# Reading an antibody interface on an OsmC-like protein

The starting design is an antibody Fv that lies across the strands of an OsmC-like protein from Bacillales and reaches the neighbouring helices.

Target: MKYTINKDSVTTDTTFGNLSVSTNEEEGYRPFQLFIASLAGCSGTLLRTILTKKRMDVAHMELEADYVRNPDRANRIEEIHFTALVKTGNTLTEKQAERISQLVLTNCGMIQSVISSIEITFKIQMVDE

Starting design: VH: QVQLQESGPGLVKPSETLSLTCTVSGFPVGSRFLHWVRQAPGKGLEWLGVIFTSGSPDYNTPFTSRLTISVDTSKNQFSLKLSSVTAADTAVYYCARRDIGYLDHWGQGTLVTVSS VL: EIVLTQSPDFQSVTPKEKVTITCRASQSITDRLHWYQQKPDQSPKLLIKHASTLHSGIPSRFSGSGSGTDFTLTINSLEAEDAATYYCQQSYLYSFTFGQGTKLEIK

Predicted structure:
């Protein structure tokens, strides 16, 4: 994959479109935002797949990321906690939700790529609709 | 130098709300995941809950209906409120800072007694 | 919920002996297991993080081992100041749990 380093951005063409990365939010996505987005997209897609295989009638899903960065180590990300809010007509028990959370953690390729460097936890919060 | 210190009333009447504050120094309260842990006299450690960097909390299951954890960034503090207390809630209450899964800095603890 | 079961609950020990405390998890928690020491009327103190990493400032007579479900804290050549209660804690889930504790007393 080829990236062009411009004056105010780093750009590449993907099959989906042009991607612009920049520390200036008017010129592109911040590197940090794309890093979190990769983890959220991977884990969120996997969560939806698991719930679909369980035949859940999911009305809405949201994913929130809480993170800790260390200014003394180049603002590296040290911890991330994901909370998935799932609105469904069927409910899971707390035990079932915990089991699915563990499946997401262990089977998300992007999370597993960084799991030795970043403490990552994942919670599913079920809401009746 | 990271420090945490609990404060609040040492005596609370049954059915009332236990309210504690943790004052932190050496780091901004919104920059870390922060925890409350308690210990009944002669008993083991019991995890109560966490507040994340967004200000969103999460609680140990038995406490979800009674427990509120919140943050005040202007005072560099986070707090615990436990409603409808009984004698079973008598304990030493600790605030603690999380660092990569473990609790590396703890407050000195404060005893709260629930008694008529 | 991940239950941590420590063994033994209590042990009376002689100085300079080797002491072993175990912690068993109800499911695999990888290396997300931490050990604390608590002396009477004191806050818990971190000893071992991530199963086997000695925390800064902790004497080298303390060591930890294990992964998955079975973990061990070892004190080589026990000293009188090591009389305390020891706890394991898991961080595999955001909802932490602690073992029930192991109390060490000096004979």

Binder residues are labelled HC (heavy chain) or LC (light chain) and numbered sequentially along each chain. Unlabelled residues belong to the target.

HC Phe33 and HC Phe52 rest on the strands around Asp66 and His81. Salt bridges join HC Arg98 to Glu79, LC Arg32 to Glu119 and HC Asp58 to Lys123, while LC Tyr92 meets helical Gln102.

Nothing here is measured in a lab: the structures are predictions, and each outcome comes from a computed score for the interface.

## The strand face and its acidic residues

Round 1. What does HC Ser31Tyr + HC Phe52Asn do to the starting design?

Result: Predicted binding is far weaker. HC Ser31 only grazes Val68, whereas HC Phe52 lies against Asp66 and His81. Losing that ring may be the cost, but the variant cannot be placed reliably, and either mutation could be responsible.

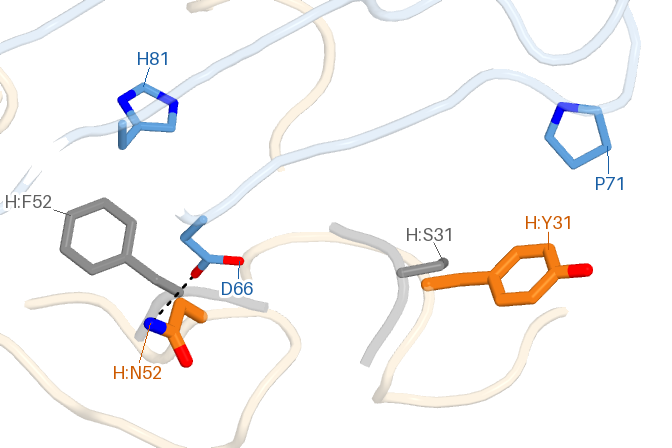
HC Phe52Asn + HC Ser31Tyr near Asp66, Pro71 and His81, with old side chains gray, new ones orange and target residues blue. Only one of the repeated predictions is pictured each time, with dashes for its possible hydrogen bonds; the discussion ignores those that don't recur across predictions.

Round 2. How does HC Phe33Tyr + HC Thr53Ser fare?

Result: It scores far below the starting design, which remains the incumbent, or best so far. HC Phe33 covers Asp66, Tyr67, Val68, Glu79 and His81, and HC Thr53 hydrogen-bonds to the Tyr67 backbone. No dependable pose emerges, but this patch may be sensitive to even an added hydroxyl or a missing methyl.

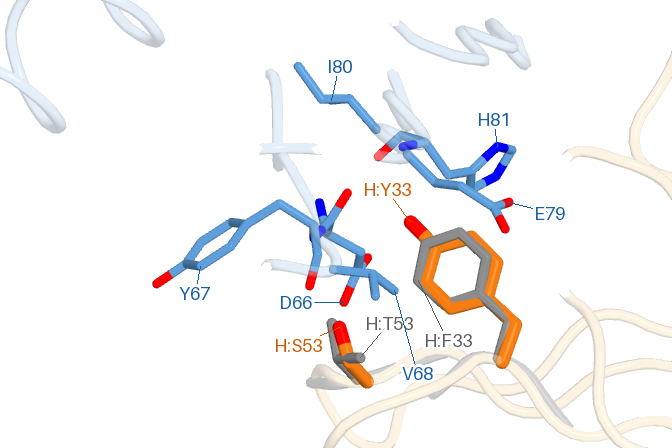
HC Phe33Tyr + HC Thr53Ser, overlaid on the earlier pose, near Tyr67, Val68 and His81.

Round 3. What follows from HC Ser56Ala + HC Ile100Arg?

Result: The variant outperforms the incumbent in silico and replaces it. HC Ile100 leans on Glu78; arginine turns that contact into a salt bridge, keeps the backbone hydrogen bond to Glu79 and reaches Glu119. HC Asp99 no longer sits near like-charged Glu79, and HC Ala56 gives up a faint contact with Glu64. Positive charge plausibly suits this acidic patch, though neither mutation is tested alone.

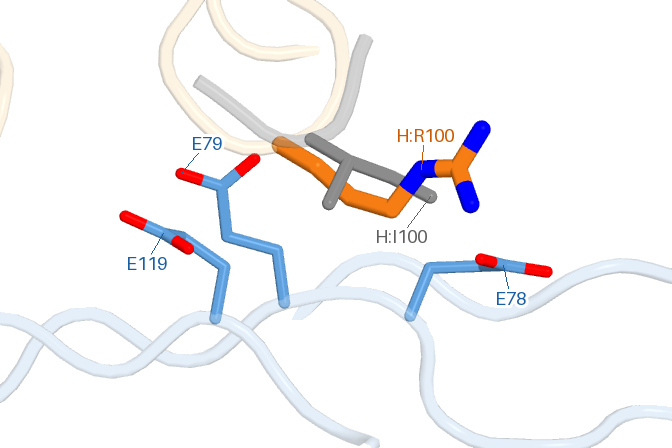
HC Ile100Arg beside Glu78, Glu79 and Glu119.

Round 4. Where does HC Thr53Lys + HC Arg100Tyr leave the design?

Result: It is far inferior by the score. The mutations remove the hydroxyl that bonds to the Tyr67 backbone and the charge that pairs with Glu78. Either loss could matter, and where the new side chains settle is uncertain.

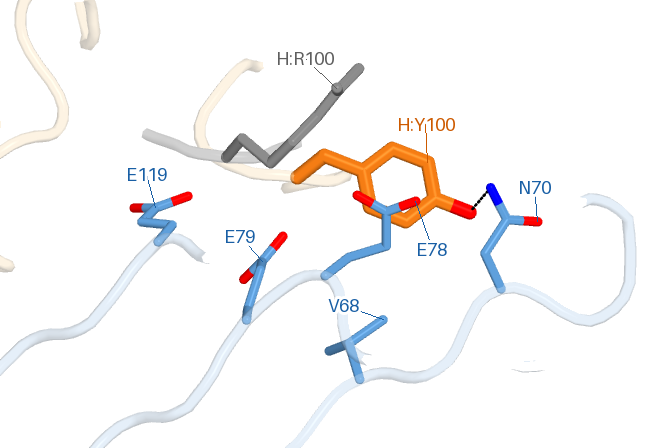
HC Arg100Tyr with Glu78, Glu79 and Glu119.

## The light-chain CDR3 and the heavy-chain loops

Round 5. What is the effect of HC Ser54Tyr + LC Leu93Arg?

Result: The pair is expected to reduce affinity sharply. In the incumbent, HC Ser54 holds Asp66 through both backbone and side chain, and LC Leu93 touches Gln102. Tyrosine may be too bulky for the serine's place, but there is no trustworthy pose to check.

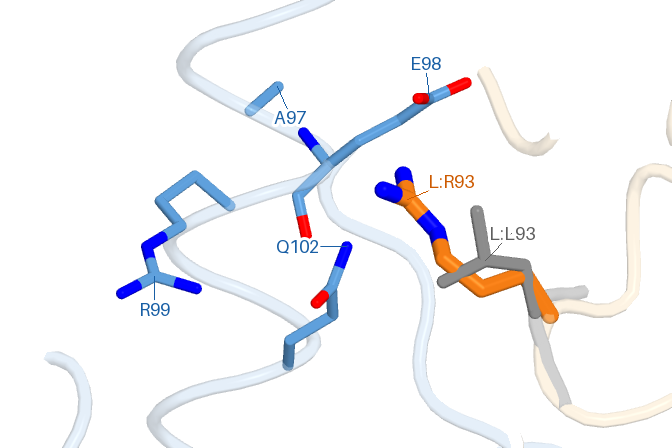
LC Leu93Arg, overlaid on the earlier pose, near Glu98 and Gln102.

Round 6. How does HC Gly101Arg + LC Leu93Tyr compare?

Result: It underperforms heavily in silico. HC Gly101 skims Glu79 and Glu119, so arginine looks electrostatically suitable, yet the variant finds no convincing placement. The loop may need glycine's flexibility, or a ring may fit poorly where LC Leu93 meets Gln102.

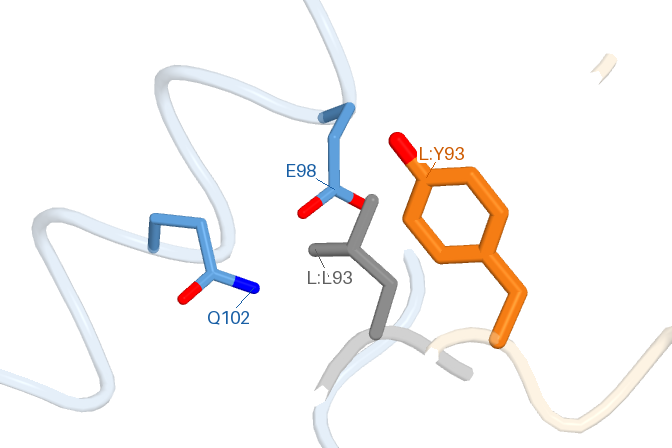
LC Leu93Tyr beside Glu98 and Gln102.

Round 7. What happens with HC Phe52Asn + LC Tyr94Gln?

Result: Predicted binding is much weaker. Both original rings lie against His81, and LC Tyr94 also meets Phe122 and Lys123. Smaller amides probably cannot supply the same broad surface, although their arrangement is unresolved.

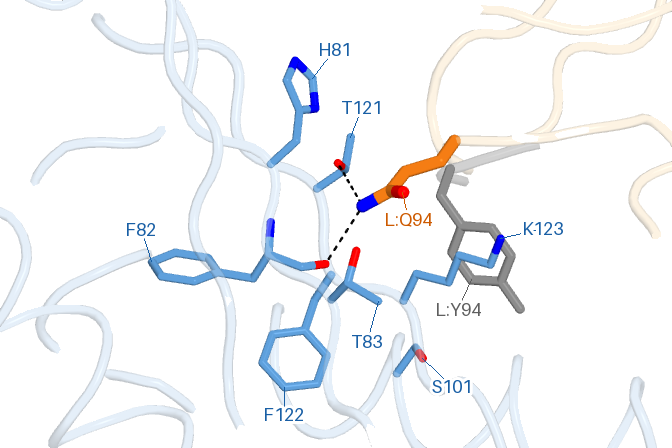
LC Tyr94Gln near His81, Phe122 and Lys123.

Round 8. Which way does HC Phe52Lys + LC Tyr92Leu move the prediction?

Result: It scores below the incumbent. HC Lys52 forms a salt bridge with Asp66 but loses the ring's contact with His81, while LC Leu92 stays on Gln102. New salt bridges appear elsewhere, yet HC Phe33 leaves Tyr67 and Glu79, and HC Ser54 loses its backbone bond to Asp66. Extra charge pairs apparently do not repay the disturbed packing.

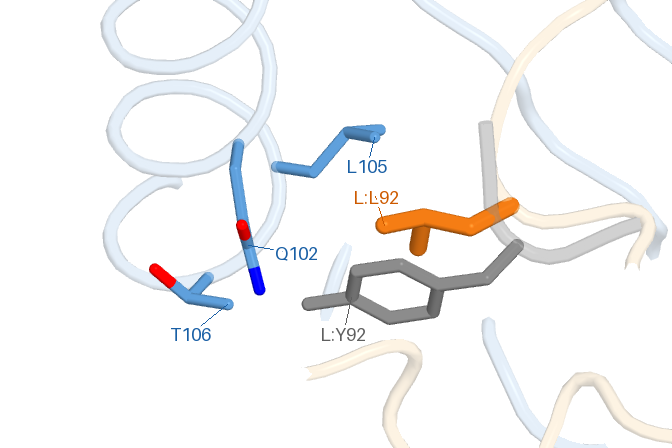
LC Tyr92Leu with Gln102, Leu105 and Thr106.

Round 9. What comes of HC Asp58Thr + LC Tyr92Phe?

Result: Predicted binding is stronger, and both mutations join the incumbent. HC Thr58 stays against Lys123, with a hydrogen bond replacing the salt bridge. The ring at LC 92 shifts from Gln102 to Thr106, and HC Thr53 gains a hydrogen bond to Asp66. These contacts do not reveal which mutation helps.

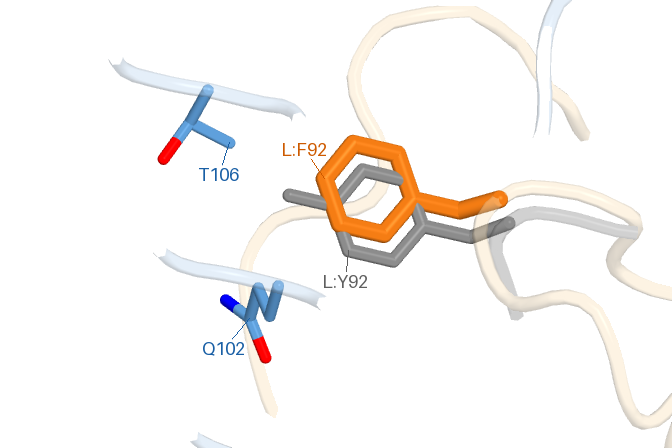
LC Tyr92Phe beside Gln102 and Thr106.

## The heavy-chain CDR3 at Glu78 and Glu79

Round 10. How does the design respond to HC Phe33Tyr + HC Arg98Ser?

Result: It scores far below the incumbent. Both original residues touch Glu79, and serine cannot reproduce the arginine's salt bridge. The pose is unreliable, but a second setback involving HC Tyr33 casts suspicion on its hydroxyl.

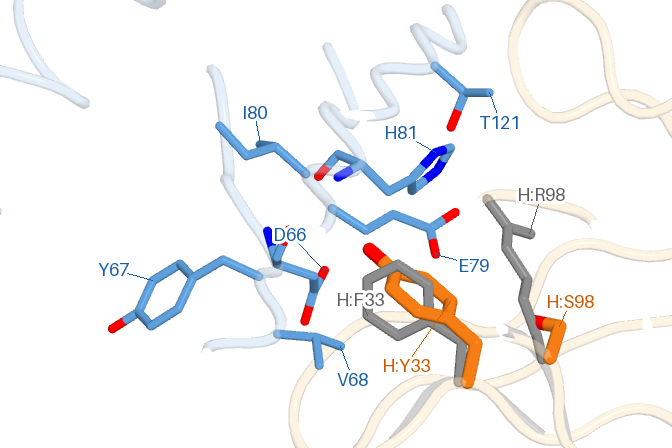
HC Phe33Tyr + HC Arg98Ser, overlaid on the earlier pose, near Val68, Glu79 and His81.

Round 11. What does HC Arg100Lys + LC Phe92Tyr bring?

Result: Predicted binding is about the same, so the incumbent stays. Lysine preserves the Glu78 salt bridge and the backbone bond to Glu79, trading contact with Glu119 for a hydrogen bond to the Ser117 backbone. LC Tyr92 returns to Gln102. Either positive side chain seems workable at HC 100.

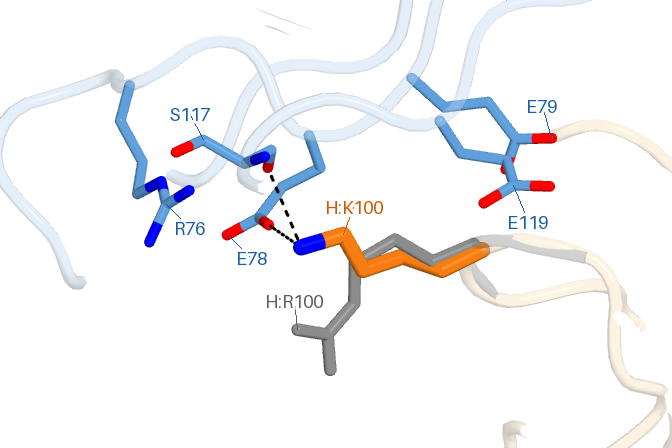
HC Arg100Lys among Arg76, Glu78, Glu79 and Ser117.

Round 12. What about HC Arg98Gln + LC Phe92Tyr?

Result: The variant scores roughly level and is not adopted. HC Gln98 still lies against Glu79, now hydrogen-bonded instead of salt-bridged, and the LC 92 ring moves from Thr106 to Gln102. A neutral polar partner may be enough for Glu79.

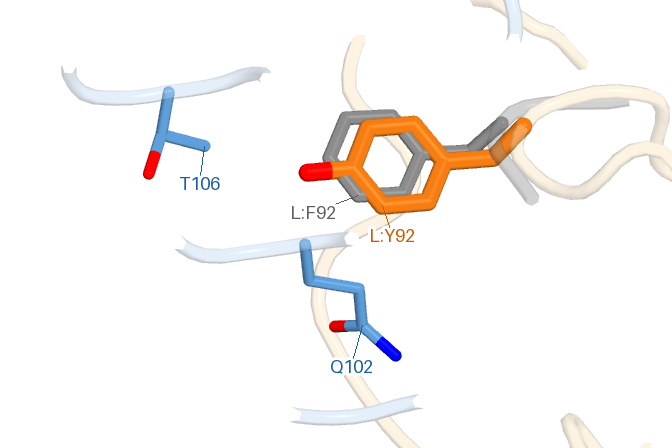
LC Phe92Tyr near Gln102 and Thr106.

## Around Asp66, His81 and the interface rim

Round 13. How does HC Phe52His + HC Ser54Arg perform?

Result: It is expected to reduce affinity greatly. The mutations replace the phenyl ring on Asp66 and His81 and the hydroxyl bonded to Asp66, and no credible pose results. As in round 8, fit near Asp66 seems to matter more than opposite charge.

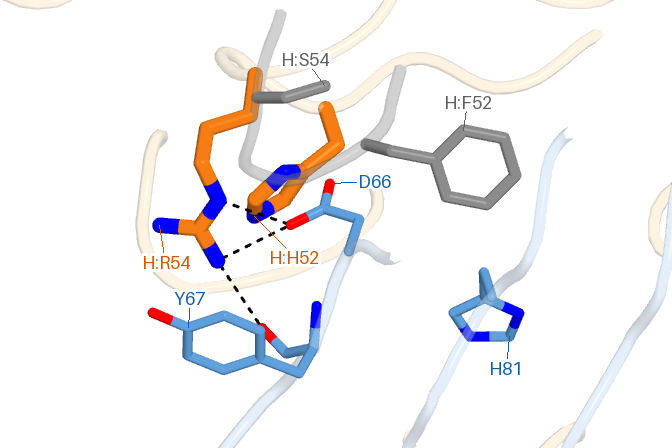
HC Ser54Arg + HC Phe52His with Asp66, Tyr67 and His81.

Round 14. What does HC Ala56Ser + HC Tyr102Ser do?

Result: It is superior by the score and becomes the incumbent. The restored HC Ser56 brushes Glu64, while HC 102 has no consistent target contact before or after. Elsewhere, HC Arg100 gains a hydrogen bond to the Ser117 backbone, and HC Asp99 is no longer close to Glu78. Direct contacts explain little, so the effect may come through loop shape.

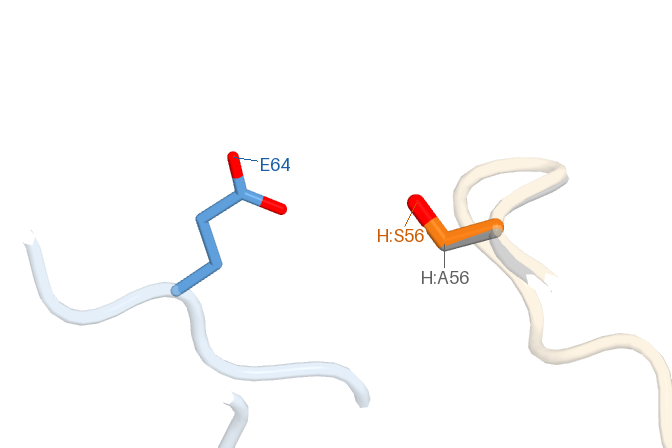
HC Ala56Ser near Glu64.

Round 15. Where does HC Phe33Met + LC Tyr94Glu land?

Result: It underperforms by a wide margin in silico. HC Met33 keeps Asp66, Val68 and His81 but misses Tyr67 and Glu79. LC Glu94 touches Thr121 instead of Lys123, and LC Arg32 and LC His50 both let go of Glu119. Flexible side chains may brace the interface less well than rings.

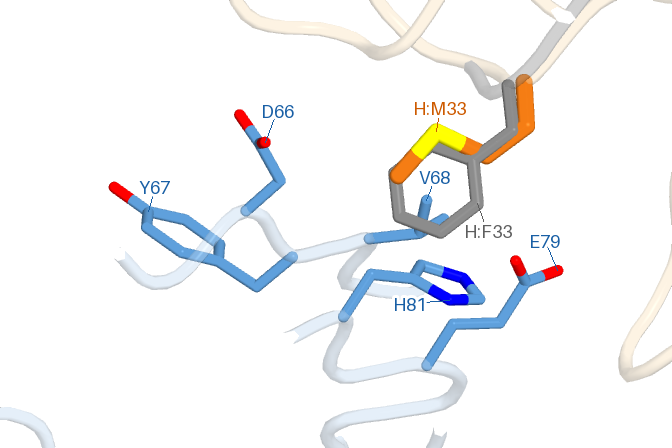
HC Phe33Met with Asp66, Tyr67, Val68, Glu79 and His81.

Round 16. What is predicted for HC Thr53Tyr + HC Arg98Gly?

Result: The pair is far inferior by the score. In the incumbent, HC Thr53 bonds to Asp66 and the Tyr67 backbone, and HC Arg98 pairs with Glu79. Tyrosine probably overshoots those short bonds, and glycine offers no side chain, but the new geometry is uncertain.

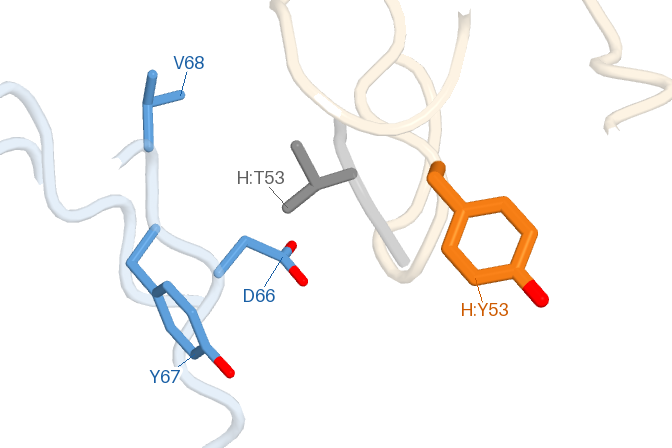
HC Thr53Tyr beside Asp66, Tyr67 and Val68.

Round 17. How does HC Arg98Gln + LC Phe92Tyr fare on the present incumbent?

Result: Predicted binding is again about unchanged, and the incumbent stands. HC Gln98 exchanges the Glu79 salt bridge for a hydrogen bond, and either ring at LC 92 rests on Gln102. HC Arg100 also settles against Glu79, perhaps offsetting the closer approach of acidic HC Asp99.

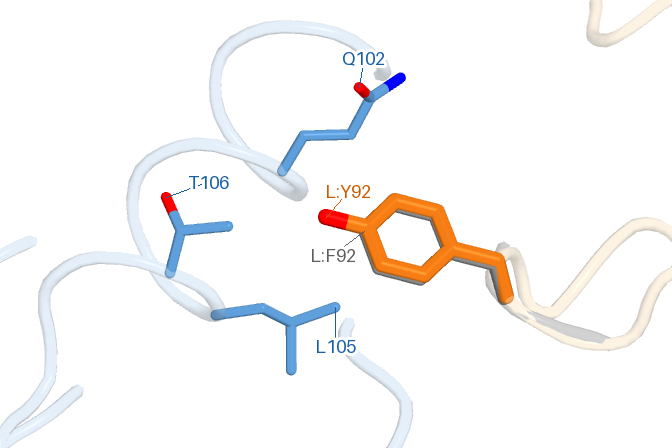
LC Phe92Tyr with Gln102, Leu105 and Thr106.

## The whole interface

The best design comes from round 14 and scores far above the start. It carries HC Asp58Thr + HC Ile100Arg + HC Tyr102Ser + LC Tyr92Phe.

Final design: VH: QVQLQESGPGLVKPSETLSLTCTVSGFPVGSRFLHWVRQAPGKGLEWLGVIFTSGSPTYNTPFTSRLTISVDTSKNQFSLKLSSVTAADTAVYYCARRDRGSLDHWGQGTLVTVSS VL: EIVLTQSPDFQSVTPKEKVTITCRASQSITDRLHWYQQKPDQSPKLLIKHASTLHSGIPSRFSGSGSGTDFTLTINSLEAEDAATYYCQQSFLYSFTFGQGTKLEIK

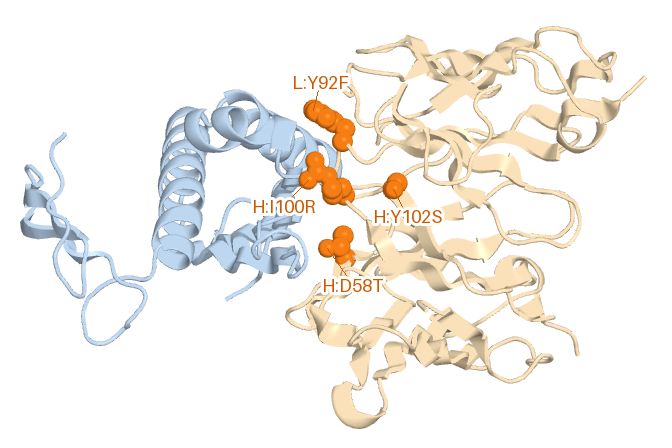
The final complex, with the target pale blue, the binder pale orange and side chains that differ from the start as orange spheres.

Because the mutations come in pairs, preferences at single positions are inferences. On the strands, the predictions favor phenylalanine at HC 33 and HC 52 around His81, with LC Tyr94 and HC Thr58 against Lys123. They also favor small hydroxyl side chains, HC Thr53 and HC Ser54, for hydrogen bonds to Asp66.

At the acidic patch, they favor arginine or lysine at HC 100 for Glu78, arginine or glutamine at HC 98 for Glu79, and keeping LC Arg32 on Glu119. Beside Gln102, they accept phenylalanine or tyrosine at LC 92, with leucine retained at LC 93.

The predictions argue against replacing the strand-facing rings, enlarging HC 53, HC 54 or HC 101, shrinking HC 98 to serine or glycine, and adding charge at the expense of close packing.